Engineer: The target is an anti-sigma factor antagonist from an Anaerolineae bacterium: MDNFSVNQAVSGDVAVVTIAGRVDSLTSVTLESELSKAMKEHKKIVLDMKSVEYLSSAGVRAIMKVLQSTQKSGGGVKLASLSKTVSEVLENVGVTQFVQTFSSTDEAVTSF

The starting binder is a nanobody: EVQLVESGGGLVQAGGSLRLSCVASGISGVITFMAWYRQPPGNERDWVATIFRSKTGYADSVKGRFTVSRDNAKNTLYLQMNSLEPEDTATYYCWDIFRLIWGQGTLVTVSS

Backbone model:
């Protein structure tokens, strides 16, 4: 857990949540908590995943819970800067069928 | 306790059809985010199909042949498998993504 972090910033009406390190069954609890905080103020969420080294099934669950909640609010969630490894995890669960991915945070934000 | 139980597997000739069921018990609410996976003999589990709310996604190898659906009144996930090929031989598992629960699997054997 030493290198795991979640930080938020705002770009217009979009919350940009930067995630770093390993998203496992333990750290995903923190991630879900931080995403819940972001969703209190914003219905448009970008996850900046440039520094995510590992994504577990619990991390996938966290992302999909955000998608469900933001869609109920008329917003959405978008993913940015996925590594090959993380991209393959999401493809192997079929999540990329439901969630847009972008090469950069700026592209994801402007796509709203 | 929450459980997923698959059924409907068996021996079928190439070109045939099977319908798999996955019944969820011990849950509160509905099965919103579910997937089918398969594990061919001696191999890893591969993604087959995912259903999220009203949207579905399929692995390329099964598109046009398999259809995932669910019946929320029965808390049951289905996989309709048509035009079966020997390469479809595998143990098929359902996965509740939000609850992080797997079923025990049902074996499908497709003979040439």
């Amino acid at each position: 857990m030493d290198n795991f972090s979640v930080n938020q910033a705002v770009s217009g009406d979009v919350a940009v949540v930067t995630i770093a390190g390993r998203v496992d069954s333990l750290t995903s609890v923190t991630l879900e908590s931080e995403l819940s905080k972001a969703m209190k103020e914003h219905k448009k969420i970008v996850l900046d995943m440039k520094s995510v080294e590992y994504l577990s099934s619990a991390g996938v669950r966290a992302i999909m819970k955000v998608l469900q909640s933001t869609q109920k609010s008329g917003g959405g969630v978008k993913l940015a800067s996925l590594s090959k490894t993380v991209s393959e995890v999401l493809e192997n669960v079929g999540v990329t069928q439901f969630v847009q991915t972008f090469s950069s945070t700026d592209e994801a934000v402007t796509s709203f | 306790e929450v459980q997923l139980v698959e059924s409907g597997g068996g021996l079928v000739q190439a070109g045939g059809s099977l319908r798999l069921s996955c019944v969820a018990s011990g849950i509160s609410g509905v099965i919103t985010f579910m997937a089918w996976y398969r594990q061919p003999p001696g191999n890893e589990r591969d993604w087959v199909a995912t259903i999220f709310r009203s949207k579905t996604g399929y692995a390329d190898s099964v598109k046009g042949r398999f259809t995932v659906s669910r019946d929320n009144a029965k808390n049951t996930l289905y996989l309709q498998m048509n035009s079966l090929e020997p390469e479809d031989t595998a143990t098929y598992y359902c996965w509740d993504i939000f609850r992080l629960i797997w079923g025990q699997g049902t074996l499908v054997t497709v003979s040439s």

Where do they meet?

Analyst: On a mostly helical target surface spanning S57 to K72 and N92 to F98. The binder uses all three CDRs plus framework residues Y37 and W47. Numbering is sequential along each chain, not an antibody scheme, and both chains have an F98. All structures and binding effects here are computed, not measured.

Engineer: What does R53->Y/L100->P do to the binder?

Analyst: Predicted binding is weaker. In CDR2, position 53 trades a hydrogen bond to target Q71 for one to Q68. In CDR3, proline keeps leucine's contact with target R61 but loses S57 and A58. Two hydrogen bonds to the target backbone also disappear, and either substitution could be responsible.

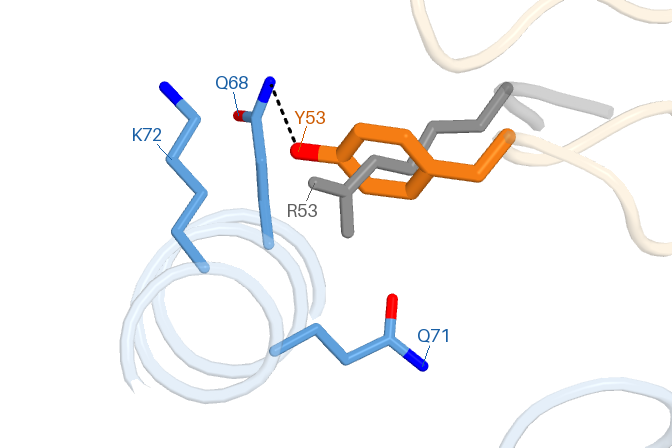
R53->Y, with the old side chain gray, the new one orange, and target Q68, Q71 and K72 blue. In every panel, a dashed line is a polar contact in that particular model; the description keeps to bonds found in a majority of the models.

Engineer: And T50->M/G57->F/L100->T?

Analyst: Computed binding goes down sharply, leaving no reliable complex. In the parent sequence, CDR2's T50 hydrogen-bonds to the backbone of target V93, while G57 grazes target Q97 and F98. Larger residues may crowd that region, and threonine may poorly replace L100's hydrophobic contacts.

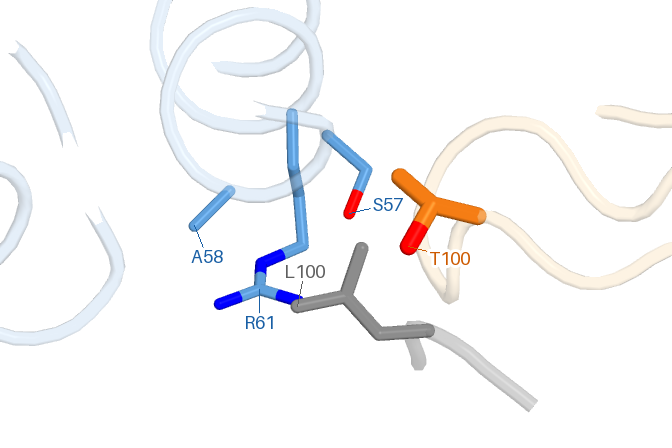
L100->T beside target S57, A58 and R61.

Engineer: What about binder F98->Q alone?

Analyst: Predicted binding is much weaker. This CDR3 ring lies against target M64, K65 and Q68, and without it the binder has no dependable placement. A flexible, polar amide probably cannot replace its broad nonpolar face.

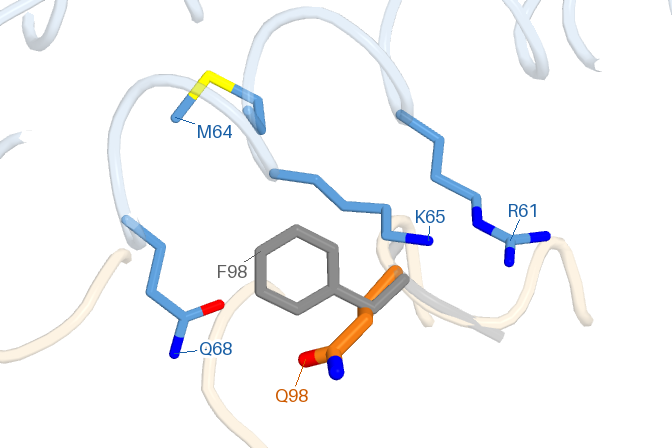
F98->Q with target R61, M64, K65 and Q68.

Engineer: How does R53->M/I97->L fare?

Analyst: Computed binding goes up, and this becomes the parent sequence. M53 gives up arginine's hydrogen bond to target Q71 and rests against Q68 and K72. In CDR3, L97 settles against target V93, which isoleucine only brushes. Either better packing or removing a positive charge near target K72 might explain the gain.

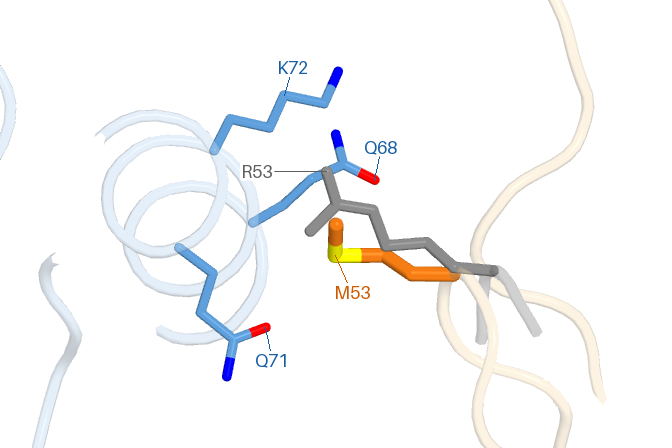
R53->M among target Q68, Q71 and K72.

Engineer: What follows from T50->Y/F52->I/T56->S?

Analyst: A large drop in computed binding, with no trustworthy arrangement. In CDR2, F52 spans target M64, L67, Q68 and F98, which isoleucine may be too small to do. Tyrosine may also overfill position 50. T56 has little contact to lose.

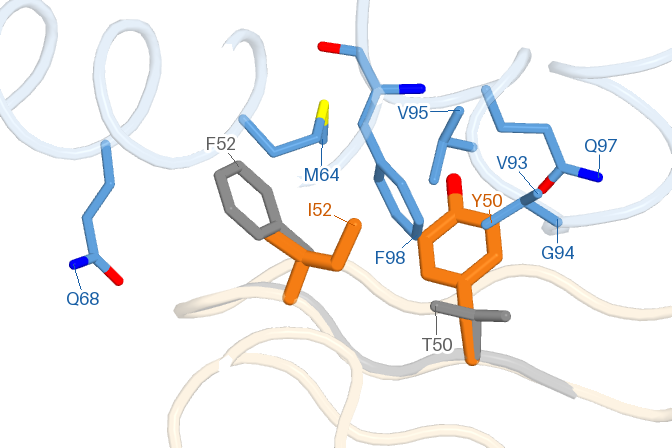
F52->I and T50->Y laid onto the earlier design's pose, with target M64, Q68, V93 to V95, Q97 and F98.

Engineer: And T50->D/L97->E/F98->Y?

Analyst: Predicted binding is far weaker, and the binder's position becomes uncertain. Two carboxylates replace side chains touching the target's hydrophobic F98 and V93, where burying charge is probably costly. The added tyrosine hydroxyl cannot be judged separately.

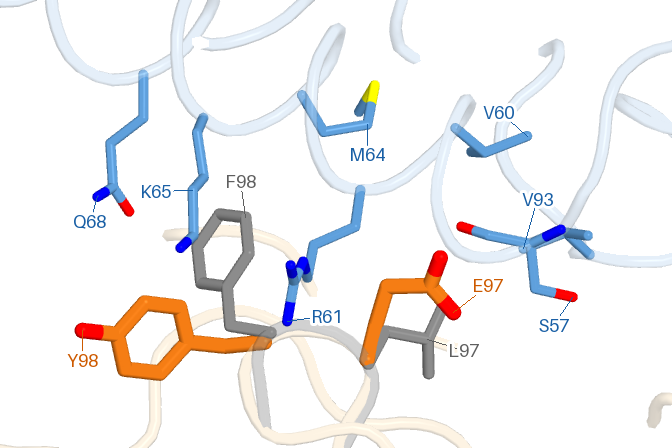
F98->Y and L97->E laid onto the earlier design's pose, with target residues including R61, M64, K65, Q68 and V93.

Engineer: What happens with V30->E/T32->D/K55->R?

Analyst: Predicted binding is stronger, and all three carry forward. In CDR2, R55 keeps lysine's contact with target F98 and adds a hydrogen bond to the Q97 backbone, plausibly through its longer reach. In CDR1, D32 retains the hydrogen bond to target Q68 and adds packing there, while position 30 has no lasting contact before or after. Binder L97 also gains target R61 and M64. No single substitution can take the credit.

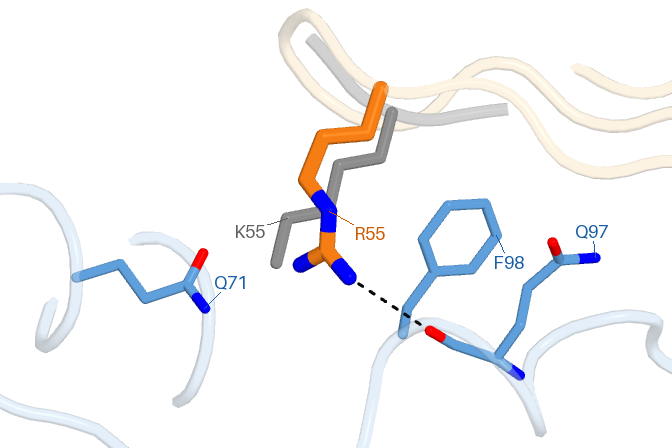
K55->R near target Q71, Q97 and F98.

Engineer: What does L100->V do?

Analyst: Computed binding goes down. Valine still meets target R61 but loses S57 and A58, as proline does, suggesting that leucine's length is needed to reach them.

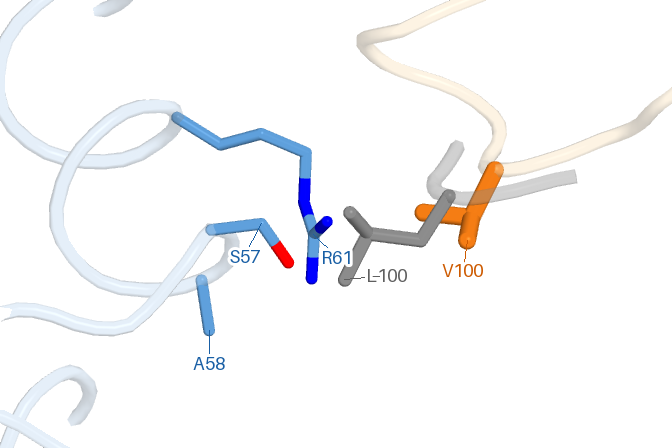
L100->V with target S57, A58 and R61.

Engineer: How about R55->K/F98->V?

Analyst: This variant has much weaker predicted binding. K55 loses the hydrogen bond to target Q97. V98 makes a backbone hydrogen bond to target R61, but the ring's contacts with M64, K65 and Q68 vanish. Hydrophobicity without size may be insufficient here, though the two effects are not separated.

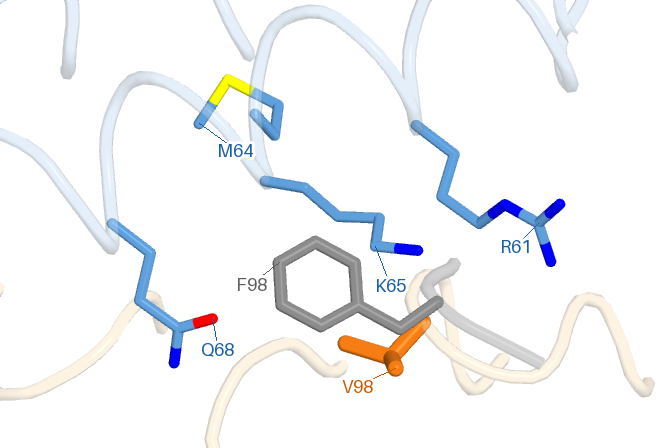
F98->V beside target R61, M64, K65 and Q68.

Engineer: And D32->T/F52->L?

Analyst: Predicted binding weakens. T32 now only skims target Q68. L52 holds target L67 and F98 but releases M64 and Q68, so both substitutions loosen the same helix. Binder R55 also loses its hydrogen bond to target Q97.

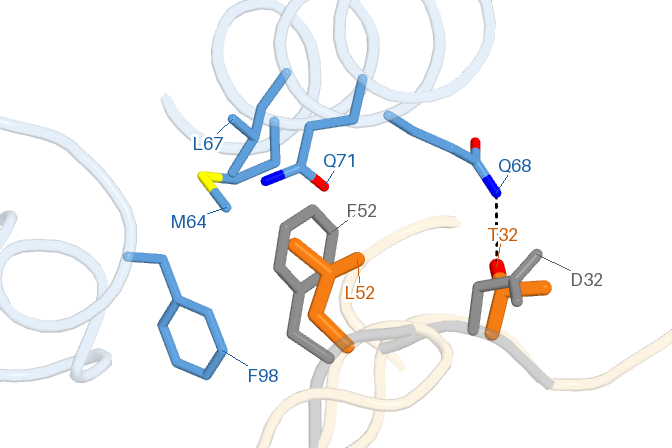
F52->L and D32->T with target M64, L67, Q68, Q71 and F98.

Engineer: What does T50->Q give by itself?

Analyst: Computed binding falls steeply, and no credible complex emerges. Threonine sits against target F98 and, in this parent sequence, hydrogen-bonds to the target's G94 backbone. Glutamine is polar too, so its length or shape is the likelier problem.

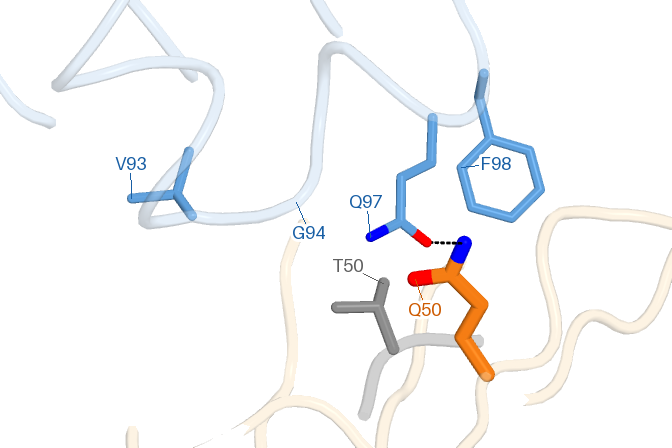
T50->Q near target V93, G94, Q97 and F98.

Engineer: And T50->G/F52->L?

Analyst: Predicted binding is far weaker, with no settled placement. Glycine removes the side chain touching target G94 and F98. The other variant containing F52->L still docks, which hints that emptying position 50 is harmful too.

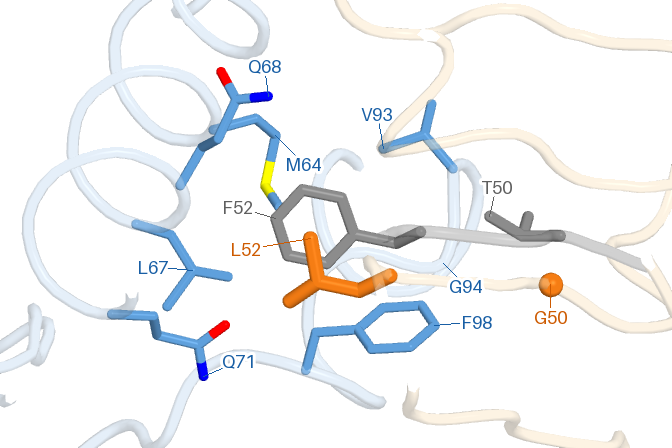
F52->L and T50->G with target residues including M64, L67, Q68, G94 and F98.

Engineer: What about F52->Y/G57->F?

Analyst: Computed binding goes down a long way, and the new contacts cannot be trusted. A hydroxyl may not suit the largely nonpolar patch under F52, or a ring replacing glycine may collide with target Q97 and F98.

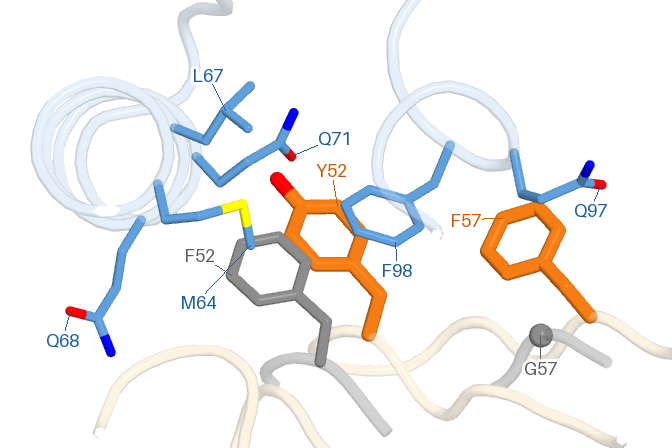
F52->Y and G57->F with target M64, L67, Q68, Q71, Q97 and F98.

Engineer: How does M53->L compare?

Analyst: Its predicted binding is weaker. Leucine keeps target Q68 but misses K72. Both side chains are uncharged, so methionine's advantage probably lies in its longer, unbranched shape.

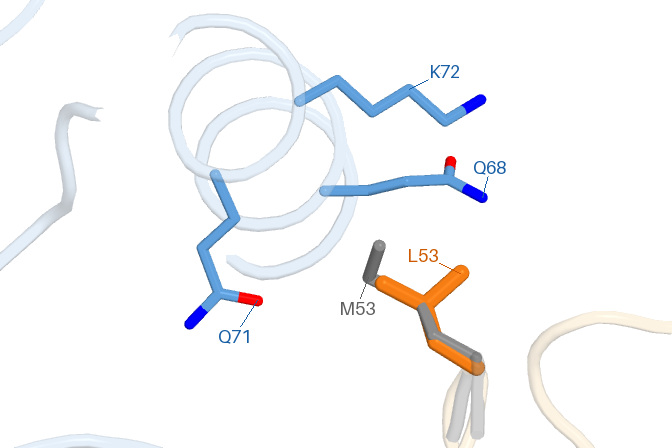
M53->L beside target Q68, Q71 and K72.

Engineer: And F33->Y?

Analyst: Computed binding goes up, giving a new parent sequence. This CDR1 ring stays on target M64 and leaves V95. Binder W47 gains target V93 and binder L97 gains target V60, but the hydrogen bonds from Y37 and T50 disappear. These mixed changes do not clearly explain the gain.

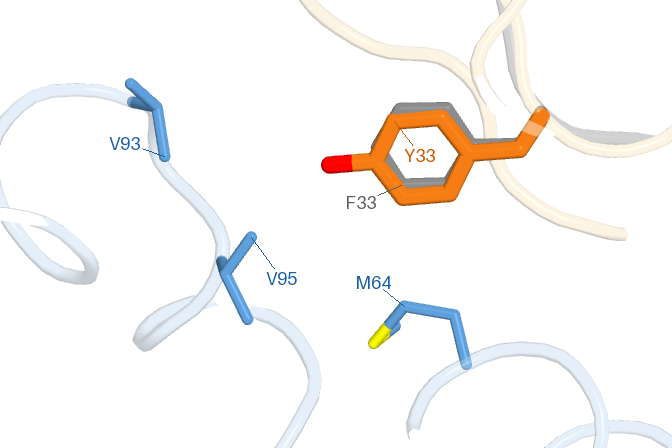
F33->Y with target M64, V93 and V95.

Engineer: What does Y33->R do?

Analyst: Predicted binding is about the same, so tyrosine stays. Arginine leaves target M64 and scarcely reaches Q68, while binder D32 loses its hold on that glutamine. The contacts do not explain why this is tolerated.

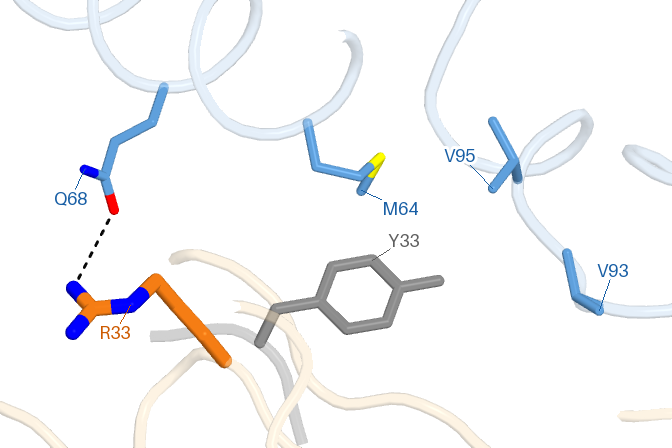
Y33->R near target M64, Q68, V93 and V95.

Engineer: And D32->V/T56->L?

Analyst: Computed binding is essentially unchanged, and the parent sequence stands. V32 touches target Q68 without aspartate's hydrogen bond, suggesting that bond is dispensable. Position 56 only grazes target F98 with either side chain.

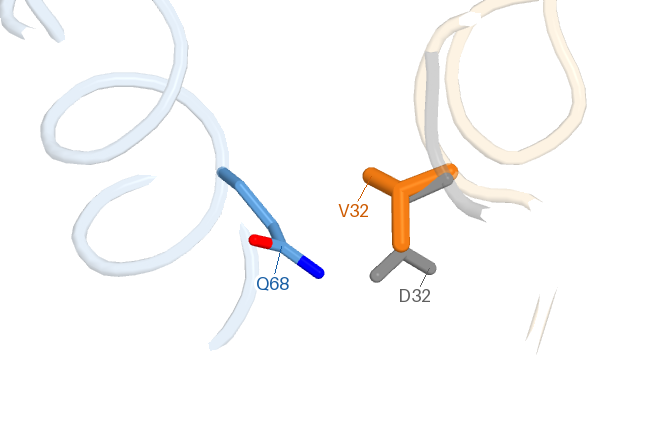
D32->V beside target Q68.

Engineer: Which design is best overall?

Analyst: The one carrying V30->E/T32->D/F33->Y/R53->M/K55->R/I97->L, with a confidently modelled interface and far stronger predicted binding than the start: EVQLVESGGGLVQAGGSLRLSCVASGISGEIDYMAWYRQPPGNERDWVATIFMSRTGYADSVKGRFTVSRDNAKNTLYLQMNSLEPEDTATYYCWDLFRLIWGQGTLVTVSS

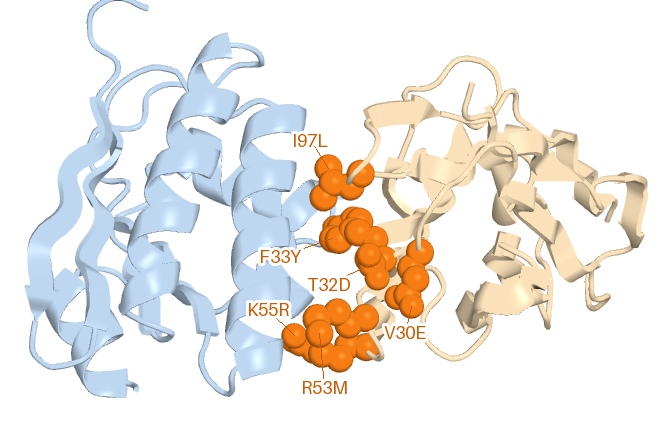
The final complex, with the target pale blue, the binder pale orange, and side chains differing from the start as orange spheres.

Engineer: So what does this target want from a binder?

Analyst: The predictions favor broad nonpolar contact along its helix from S57 to K72. That means phenylalanine at binder positions 52 and 98, around target M64 and Q68, leucine at 97 and 100 near target R61, and methionine at 53 reaching target K72. Against the target's V93 to F98 stretch, they favor binder W47, a compact threonine at 50, and an arginine at 55 that hydrogen-bonds to the backbone. Single substitutions support the choices at 50, 53, 98 and 100, whereas 52, 55 and 97 rest on combined changes, and W47 on contacts alone.

Binder positions 32, 33 and 56 appear more tolerant, although tyrosine is preferred to phenylalanine at 33. The predictions argue against resizing T50, removing the rings at 52 or 98, or shortening 53 or 100, and less certainly against bulk at 57 or negative charge at 50 and 97.